# Designing a minibinder against a Myxococcia HPF/RaiA family protein

A lone histidine sits on a strand of the target site, between a glutamate and a valine and near a helix bearing three arginines. The target is an HPF/RaiA family ribosome-associated protein from Myxococcia, and the binder is a helical miniprotein of 80 residues.

Target sequence: MKLTIRARRLELSPELRAQLQRRLDFALGRLATAIRAVDVTIVDTNGPRGGEDKQCRIQVRGPAINEIVIEHVGTDVLSTVSLAAERAGRAVARSLSRRRAFAPALAT

Starting design: DDEELRAYIERLLDRLREGLEEALAEDNLLAIARVYERYLAEANAFFREYGASEEEADEYIDRFDEIYDRYMAEFRRRRQ

The two are predicted to dock like this:
């Protein structure tokens, strides 16, 4: 699983970047064999001045899953990304579950 | 008791839909996210208090995610 974190119109301190990495690993790590790539983009919608709106987009790709895109908005980067990551993990799990259900029907 | 859990969660889902409809009509992305966060947190607190199994909780949480994803997709479509 290859994880990329990009920030736009805001700065991520090394400490915050490490926290984000850990939260994403926690949410997605047990699904890593199904995931080829995770692309995280974090945007401050108010730009360099900061503001209440931080937008997170998580794109997940893998051989066993259709492309999954999760978007979330919040006021705090860490909590916004953490919630988006949890949603992404649930979406991947649902995709795998649907694939397993479909695959048994094809095998008979 | 399972009926109480189900009835409570279904009521939260109804309120979630209503809040998302209002936030979407206001064209307010942050409000959409806040409604989802509020009702998801309430659902998780309820699951902890009643001791719902992880499987039961996951099934209901998947419903919250599905509803939220639909409203976010609609918000994006209106912006295109």
């Amino acid at each position: 699983m290859k994880l990329t974190i990009r920030a736009r119109r805001l700065e991520l301190s090394p400490e915050l970047r490490a926290q984000l990495q850990r939260r994403l690993d926690f949410a997605l790590g047990r699904l890593a064999t199904a995931i080829r790539a995770v692309d995280v983009t974090i945007v401050d919608t108010n730009g360099p001045r900061g503001g209440e709106d931080k937008q997170c987009r998580i794109q997940v790709r893998g051989p066993a899953i259709n492309e999954i895109v999760i978007e979330h908005v919040g006021t705090d980067v860490l909590s916004t990304v953490s919630l988006a990551a949890e949603r992404a993990g649930r979406a991947v799990a649902r995709s795998l579950s649907r694939r397993r259900a479909f695959a048994p029907a094809l095998a008979t | 008791d399972d009926e109480e859990l189900r009835a409570y969660i279904e009521r939260l889902l109804d309120r979630l839909r209503e809040g998302l409809e209002e936030a979407l009509a206001e064209d307010n992305l942050l409000a959409i996210a806040r409604v989802y966060e509020r009702y998801l947190a309430e659902a998780n607190a309820f699951f902890r208090e009643y001791g719902a199994s992880e499987e039961e909780a996951d099934e209901y949480i998947d419903r919250f995610d599905e509803i939220y994803d639909r409203y976010m997709a609609e918000f994006r479509r209106r912006r295109q």

All structures and binding effects described here are computed predictions rather than laboratory measurements.

At the start, the binder's second helix lies against the target from His72 to Thr75 and reaches Leu83. Its third helix faces the target's Glu71, Arg87, Arg90 and Arg94. Each trial mutates the working design, meaning the best binder so far, and is compared with it.

## 1. Asp65 to Trp

Asp65, on the binder's third helix, forms salt bridges with target Arg90 and Arg94. With Trp in its place, predicted engagement with the target fades, and the mutation is dropped. The variant has no reliably modelled binding position, probably because a bulky, neutral ring cannot replace a charge shared between two arginines.

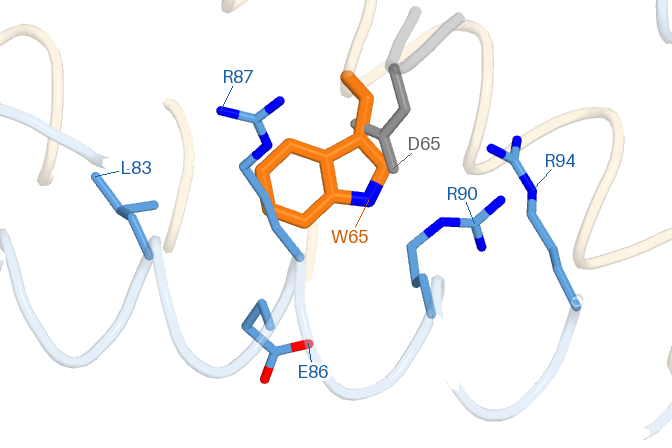
Asp65 to Trp near target Arg87, Arg90 and Arg94, with the old side chain gray, the new one orange and target residues blue. Only one of the repeated predictions is pictured each time, with dashes for its possible hydrogen bonds; the text goes by what most predictions agree on, which may be fewer bonds.

## 2. Arg48 to Lys and Met72 to Phe

Binder Arg48, on the second helix, has no stable target contact, while Met72, on the third, grazes target Glu71. Together the mutations seem to enhance predicted affinity, and both enter the working design. Lys48 remains unengaged, whereas Phe72 rests against target Glu71 and His72. The added packing is a plausible cause, although neither mutation is tested alone.

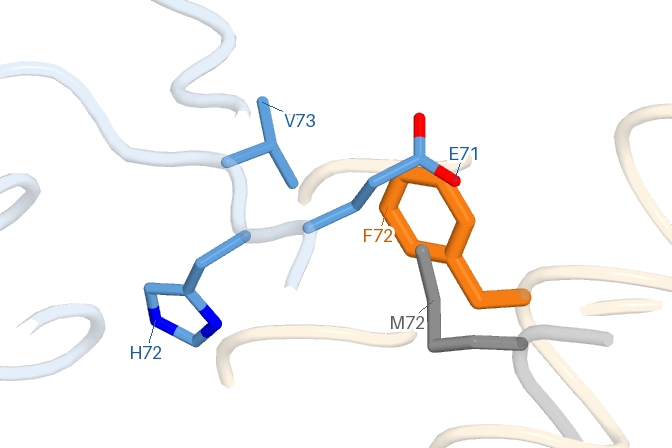
Met72 to Phe beside target Glu71, His72 and Val73.

## 3. Tyr68 to Leu

Tyr68, on the binder's third helix, hydrogen-bonds to target His72 and lies against both His72 and Arg87. With Leu here, computed binding goes up, and the mutation is carried forward. Leu68 retains only the Arg87 contact, and binder Glu37 also stops packing against His72. These losses do not explain the gain, though a smaller nonpolar side chain may fit more easily.

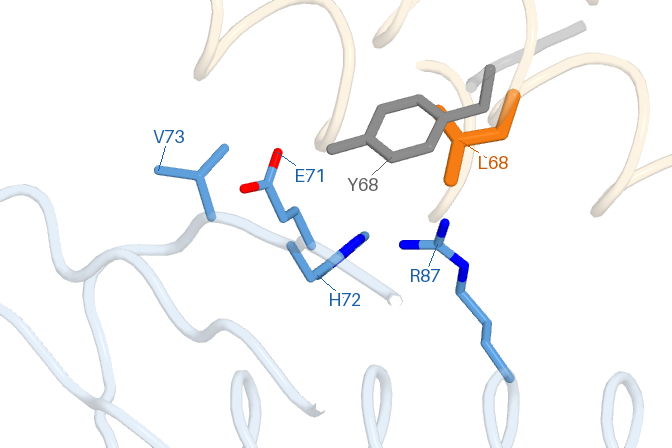
Tyr68 to Leu among target Glu71, His72, Val73 and Arg87.

## 4. Leu68 to Arg

The binder's new Leu68, resting on target Arg87, next becomes Arg. This variant is predicted to bind far more weakly than the working design, so Leu stays. No dependable arrangement of the complex emerges, which suggests repulsion between the added positive charge and Arg87.

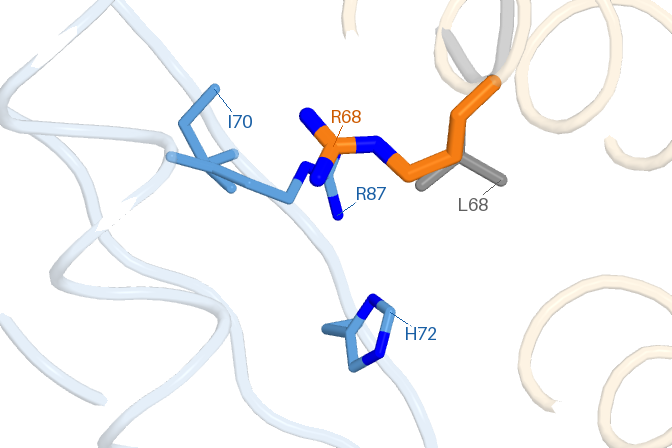
Leu68 to Arg, overlaid on the earlier design's pose, with target Ile70, His72 and Arg87.

## 5. Leu30 to Gln

Leu30, on the binder's second helix, covers target Val73, Gly74 and Thr75, where the strand runs into a loop. Gln amounts to a large downgrade in predicted binding and is not kept. It trades that packing for a hydrogen bond to the backbone of target Glu52, apparently poor compensation for the lost nonpolar contact.

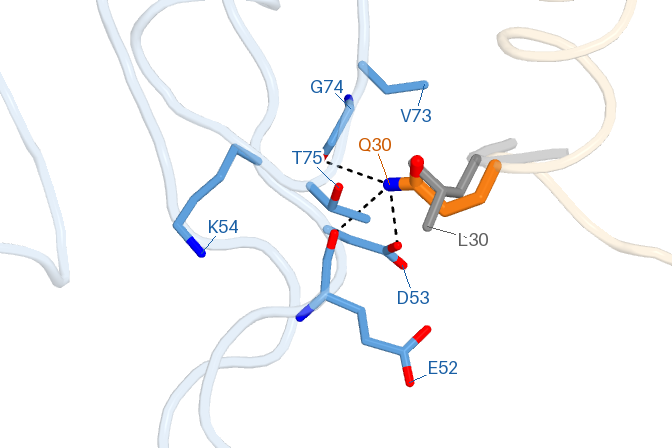
Leu30 to Gln near target Glu52, Val73, Gly74 and Thr75.

## 6. Leu30 to Arg

The same binder leucine, still covering target Val73 to Thr75, now becomes Arg. This mutation disfavors modelled binding, and Leu30 remains. Arg30 lies against target Asp53 and forms a salt bridge with it. That pairing may explain why the penalty is milder than with Gln, but both polar residues abandon the patch that leucine covers.

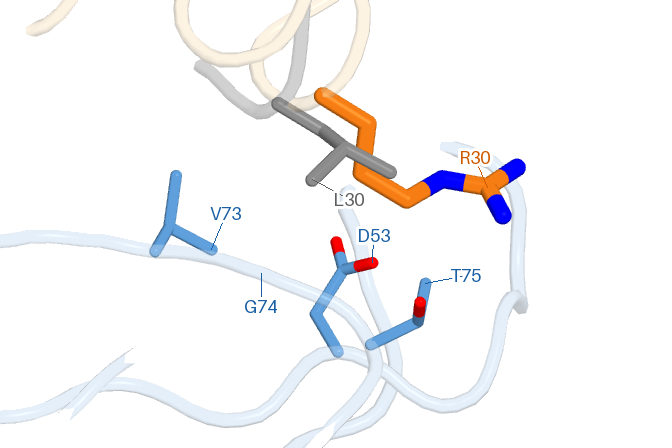
Leu30 to Arg near target Asp53, Val73, Gly74 and Thr75.

## 7. Tyr36 to Lys and Glu66 to Tyr

Tyr36, on the binder's second helix, packs against target His72 and Arg87 and hydrogen-bonds to Arg90. Binder Glu66, on the third helix, only brushes target Arg94. The variant's predicted engagement fades sharply, and both mutations are discarded. It cannot be placed on the target with confidence. Exchanging a ring for a positive charge among arginines is a likely cause, but Tyr66 may contribute.

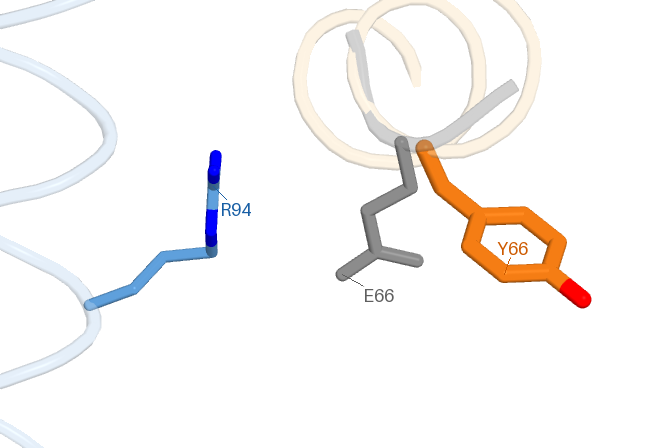
Glu66 to Tyr, overlaid on the earlier design's pose, with target Arg94.

## 8. Phe72 to Gln

In the working design, binder Phe72 leans on target His72. Gln seems to leave predicted affinity about intact, and without a clear gain Phe is retained. Gln72 hydrogen-bonds to target Arg87 and the backbone of target Glu71, so polar contacts can apparently stand in for ring packing here.

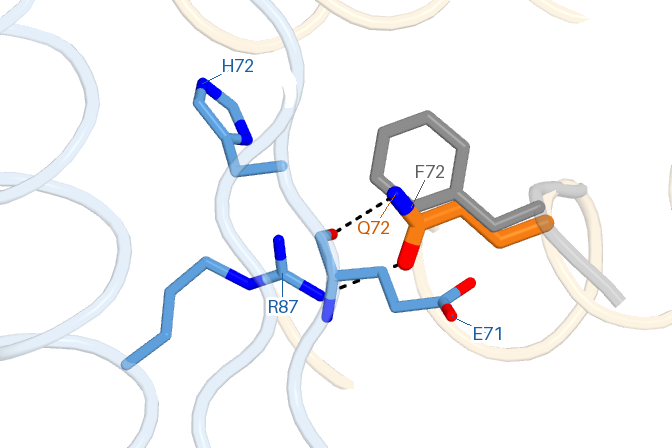
Phe72 to Gln beside target Glu71, His72 and Arg87.

## 9. Tyr36 to Ser and Asp62 to Asn

Binder Tyr36 touches target His72, Arg87 and Arg90, while Asp62, on the binder's third helix, packs and forms a salt bridge with target Arg94. With both replaced, computed binding goes down steeply, and neither mutation is kept. No trustworthy bound structure results. Ser removes the ring and Asn the charge, and either loss, or both, could be responsible.

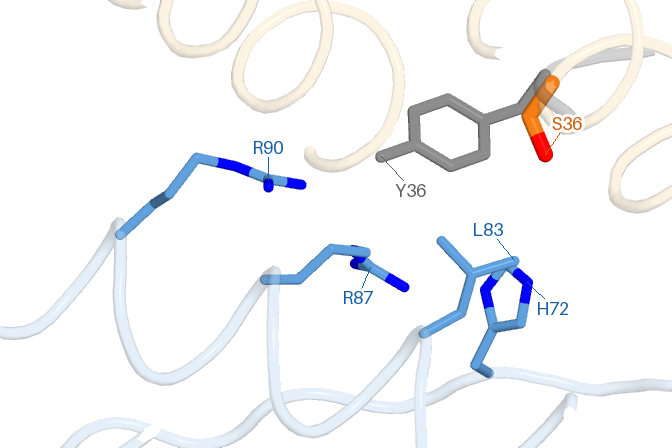
Tyr36 to Ser, overlaid on the earlier design's pose, with target His72, Leu83, Arg87 and Arg90.

## 10. Leu40 to Phe

Leu40, on the binder's second helix, makes marginal contact with target Leu83. The Phe variant is expected to bind about as strongly as the working design, which keeps Leu. The larger ring reaches target Arg90, showing that a new contact need not bring a predicted gain.

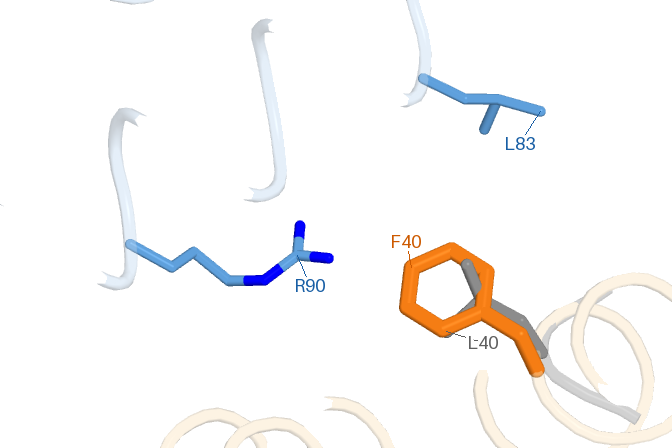
Leu40 to Phe near target Leu83 and Arg90.

## 11. Tyr36 to Trp

Binder Tyr36, with its ring against target His72 and Arg87 and its hydrogen bond to Arg90, now becomes Trp. This counts as an upgrade to predicted binding and joins the working design. Trp36 keeps both packing partners but loses the hydrogen bond. A broad aromatic face probably matters more than that bond, consistent with the two double mutants that lack a ring here.

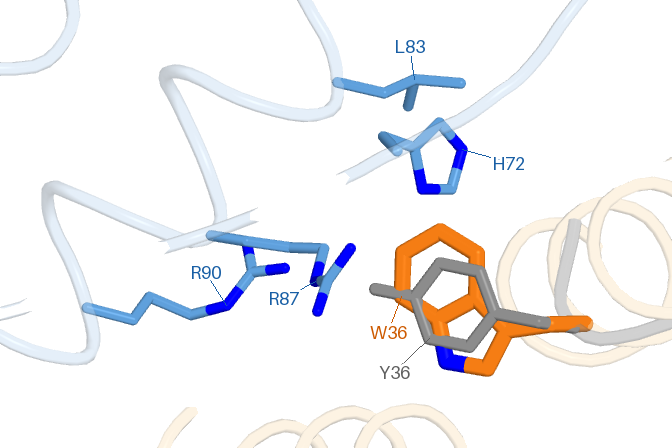
Tyr36 to Trp among target His72, Leu83, Arg87 and Arg90.

## 12. Phe47 to Met

Phe47, on the binder's second helix, has no persistent contact with the target. Met has an essentially neutral influence on modelled binding and is not adopted. It finds no target partner either, presumably because the position lies outside the interface.

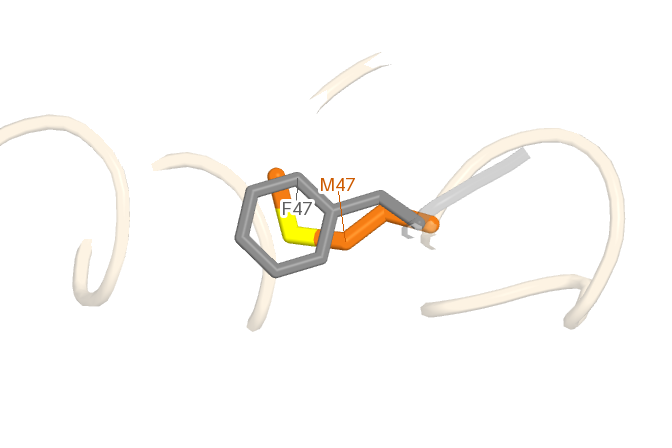
Phe47 to Met, with no target residue close enough to be drawn.

## 13. Leu29 to Pro

Leu29, on the binder's second helix, sits against target Val73. The Pro variant's engagement is predicted to fall greatly, so Leu stays. The binder shifts, Pro29 meets target Phe26, and binder Ala33 also loses its contact with Val73. Proline lacks leucine's reach and restricts the backbone, and either property could unseat this end of the helix.

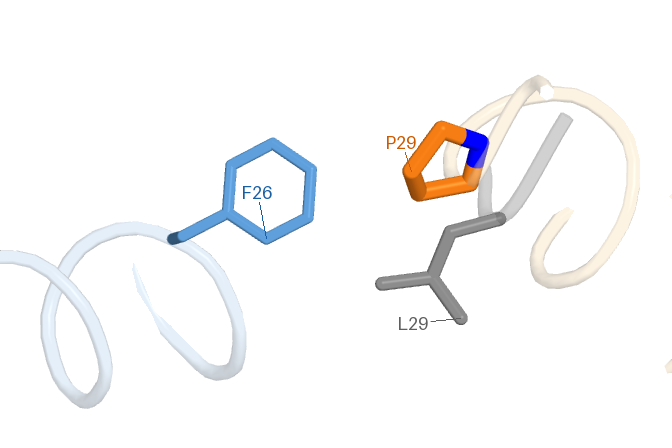
Leu29 to Pro near target Phe26, with the old binder overlaid on the new pose.

## 14. Asp14 to Arg

Asp14 lies on the binder's first helix and has no lasting target contact. Reversing its charge seems to leave computed affinity much the same, and Asp is retained. Arg14 is equally unengaged, and probably too distant from the target's arginines to repel them.

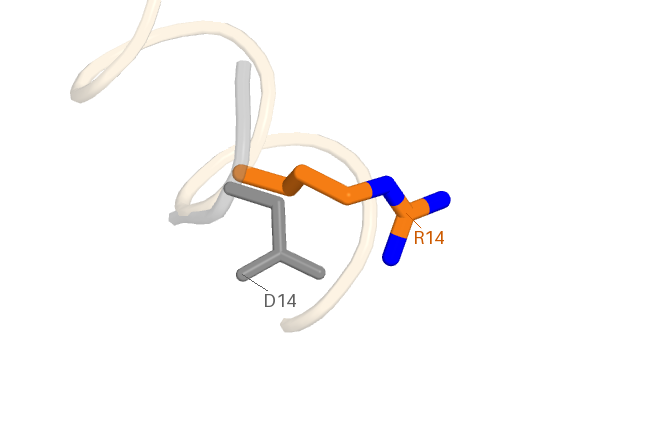
Asp14 to Arg, with no target residue near enough to show.

## 15. Ala7 to Arg

Ala7, also on the binder's first helix, likewise lacks a regular target partner. With Arg here, predicted binding stays roughly level, and the working design is unchanged. Even this long side chain gains no stable contact, suggesting that the first helix plays little direct part in recognition.

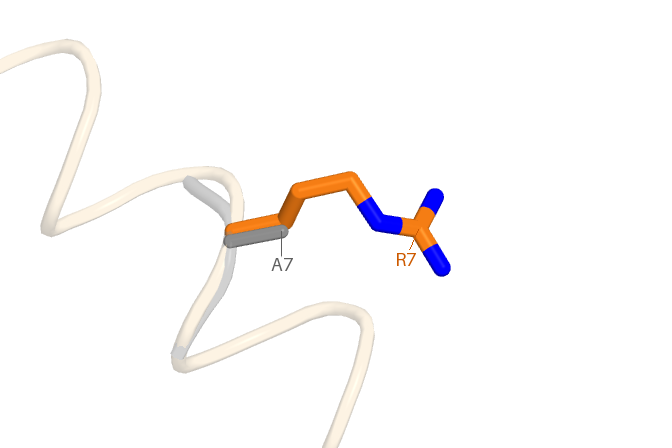
Ala7 to Arg, with no target residue within drawing range.

## 16. Leu30 to Val and Phe72 to Asp

Binder Leu30 covers target Val73 to Thr75, and binder Phe72 now also rests on Val73. The double mutant is predicted to bind far more weakly than the working design and is set aside. Val30 only skims target Asp53 and Thr75, Asp72 holds no contact, and the binder moves, drawing its Ala33 off Val73. Valine may be too short, and aspartate may be repelled by target Glu71, but their effects cannot be separated.

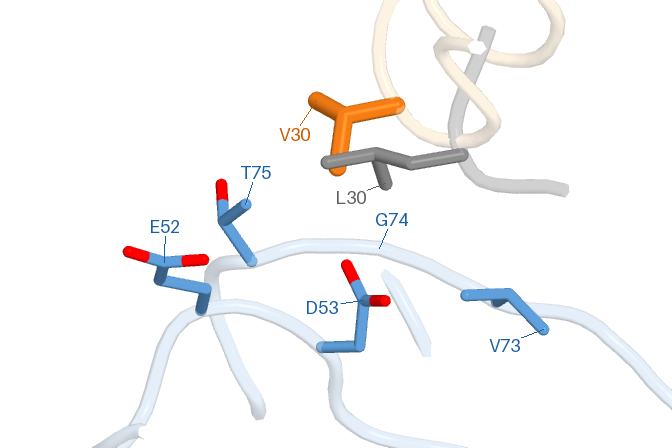
Leu30 to Val near target Asp53, Val73, Gly74 and Thr75.

## 17. Asp65 to Asn

Binder Asp65, bridging target Arg90 and Arg94, becomes Asn, which is similar in size but uncharged. The result is a large downgrade in predicted binding, and Asp stays. As with Trp, no convincing complex is modelled. Since shape is nearly preserved, the negative charge appears to be what this position needs.

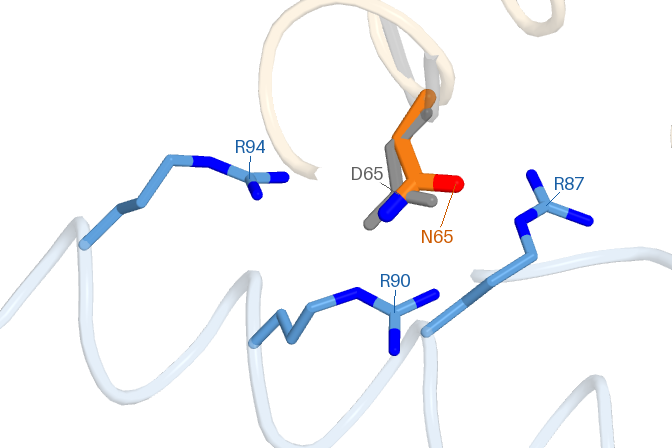
Asp65 to Asn, overlaid on the earlier design's pose, with target Arg87, Arg90 and Arg94.

## The final design and what the target favors

The best design is that of trial 11, carrying Tyr36 to Trp, Arg48 to Lys, Tyr68 to Leu and Met72 to Phe. Its predicted binding is far better than that of the starting design, and its interface is modelled with confidence.

Final design: DDEELRAYIERLLDRLREGLEEALAEDNLLAIARVWERYLAEANAFFKEYGASEEEADEYIDRFDEILDRYFAEFRRRRQ

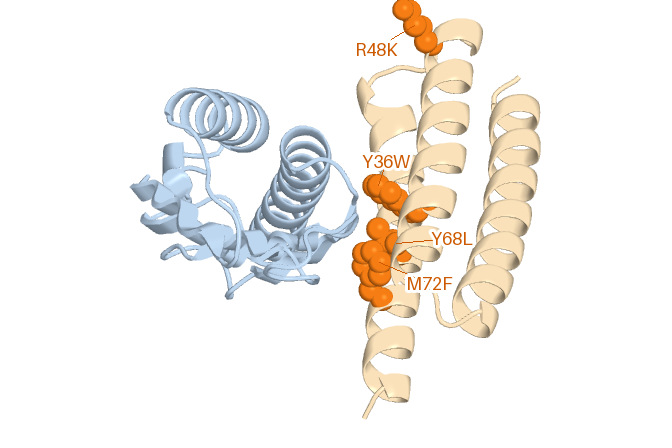
The final complex, with the target pale blue, the binder pale orange and side chains that differ from the start as orange spheres.

The predictions favor acidic binder residues opposite the target's arginine helix: Asp65 for Arg90 and Arg94, Asp62 for Arg94, and Asp69 for Arg87. Only Asp65 is tested alone. Around target Val73 they favor nonpolar packing from the binder's Leu29, Leu30 and Ala33.

Against target His72 and Arg87, binder position 36 does best with a broad aromatic ring, while position 68 prefers leucine beside Arg87. Binder position 72 accepts Phe or Gln. Three unmutated binder residues complete the modelled interface: Glu37 meets target His72 and Leu83, Ile61 meets Arg90, and Arg76 pairs with Glu71.

In the binder, the predictions argue against neutralizing Asp65, placing a positive charge at position 68, introducing proline at 29, or making position 30 polar. Removing the ring at 36, shortening Leu30 and placing Asp at 72 also look unfavorable, though that evidence comes only from paired mutations.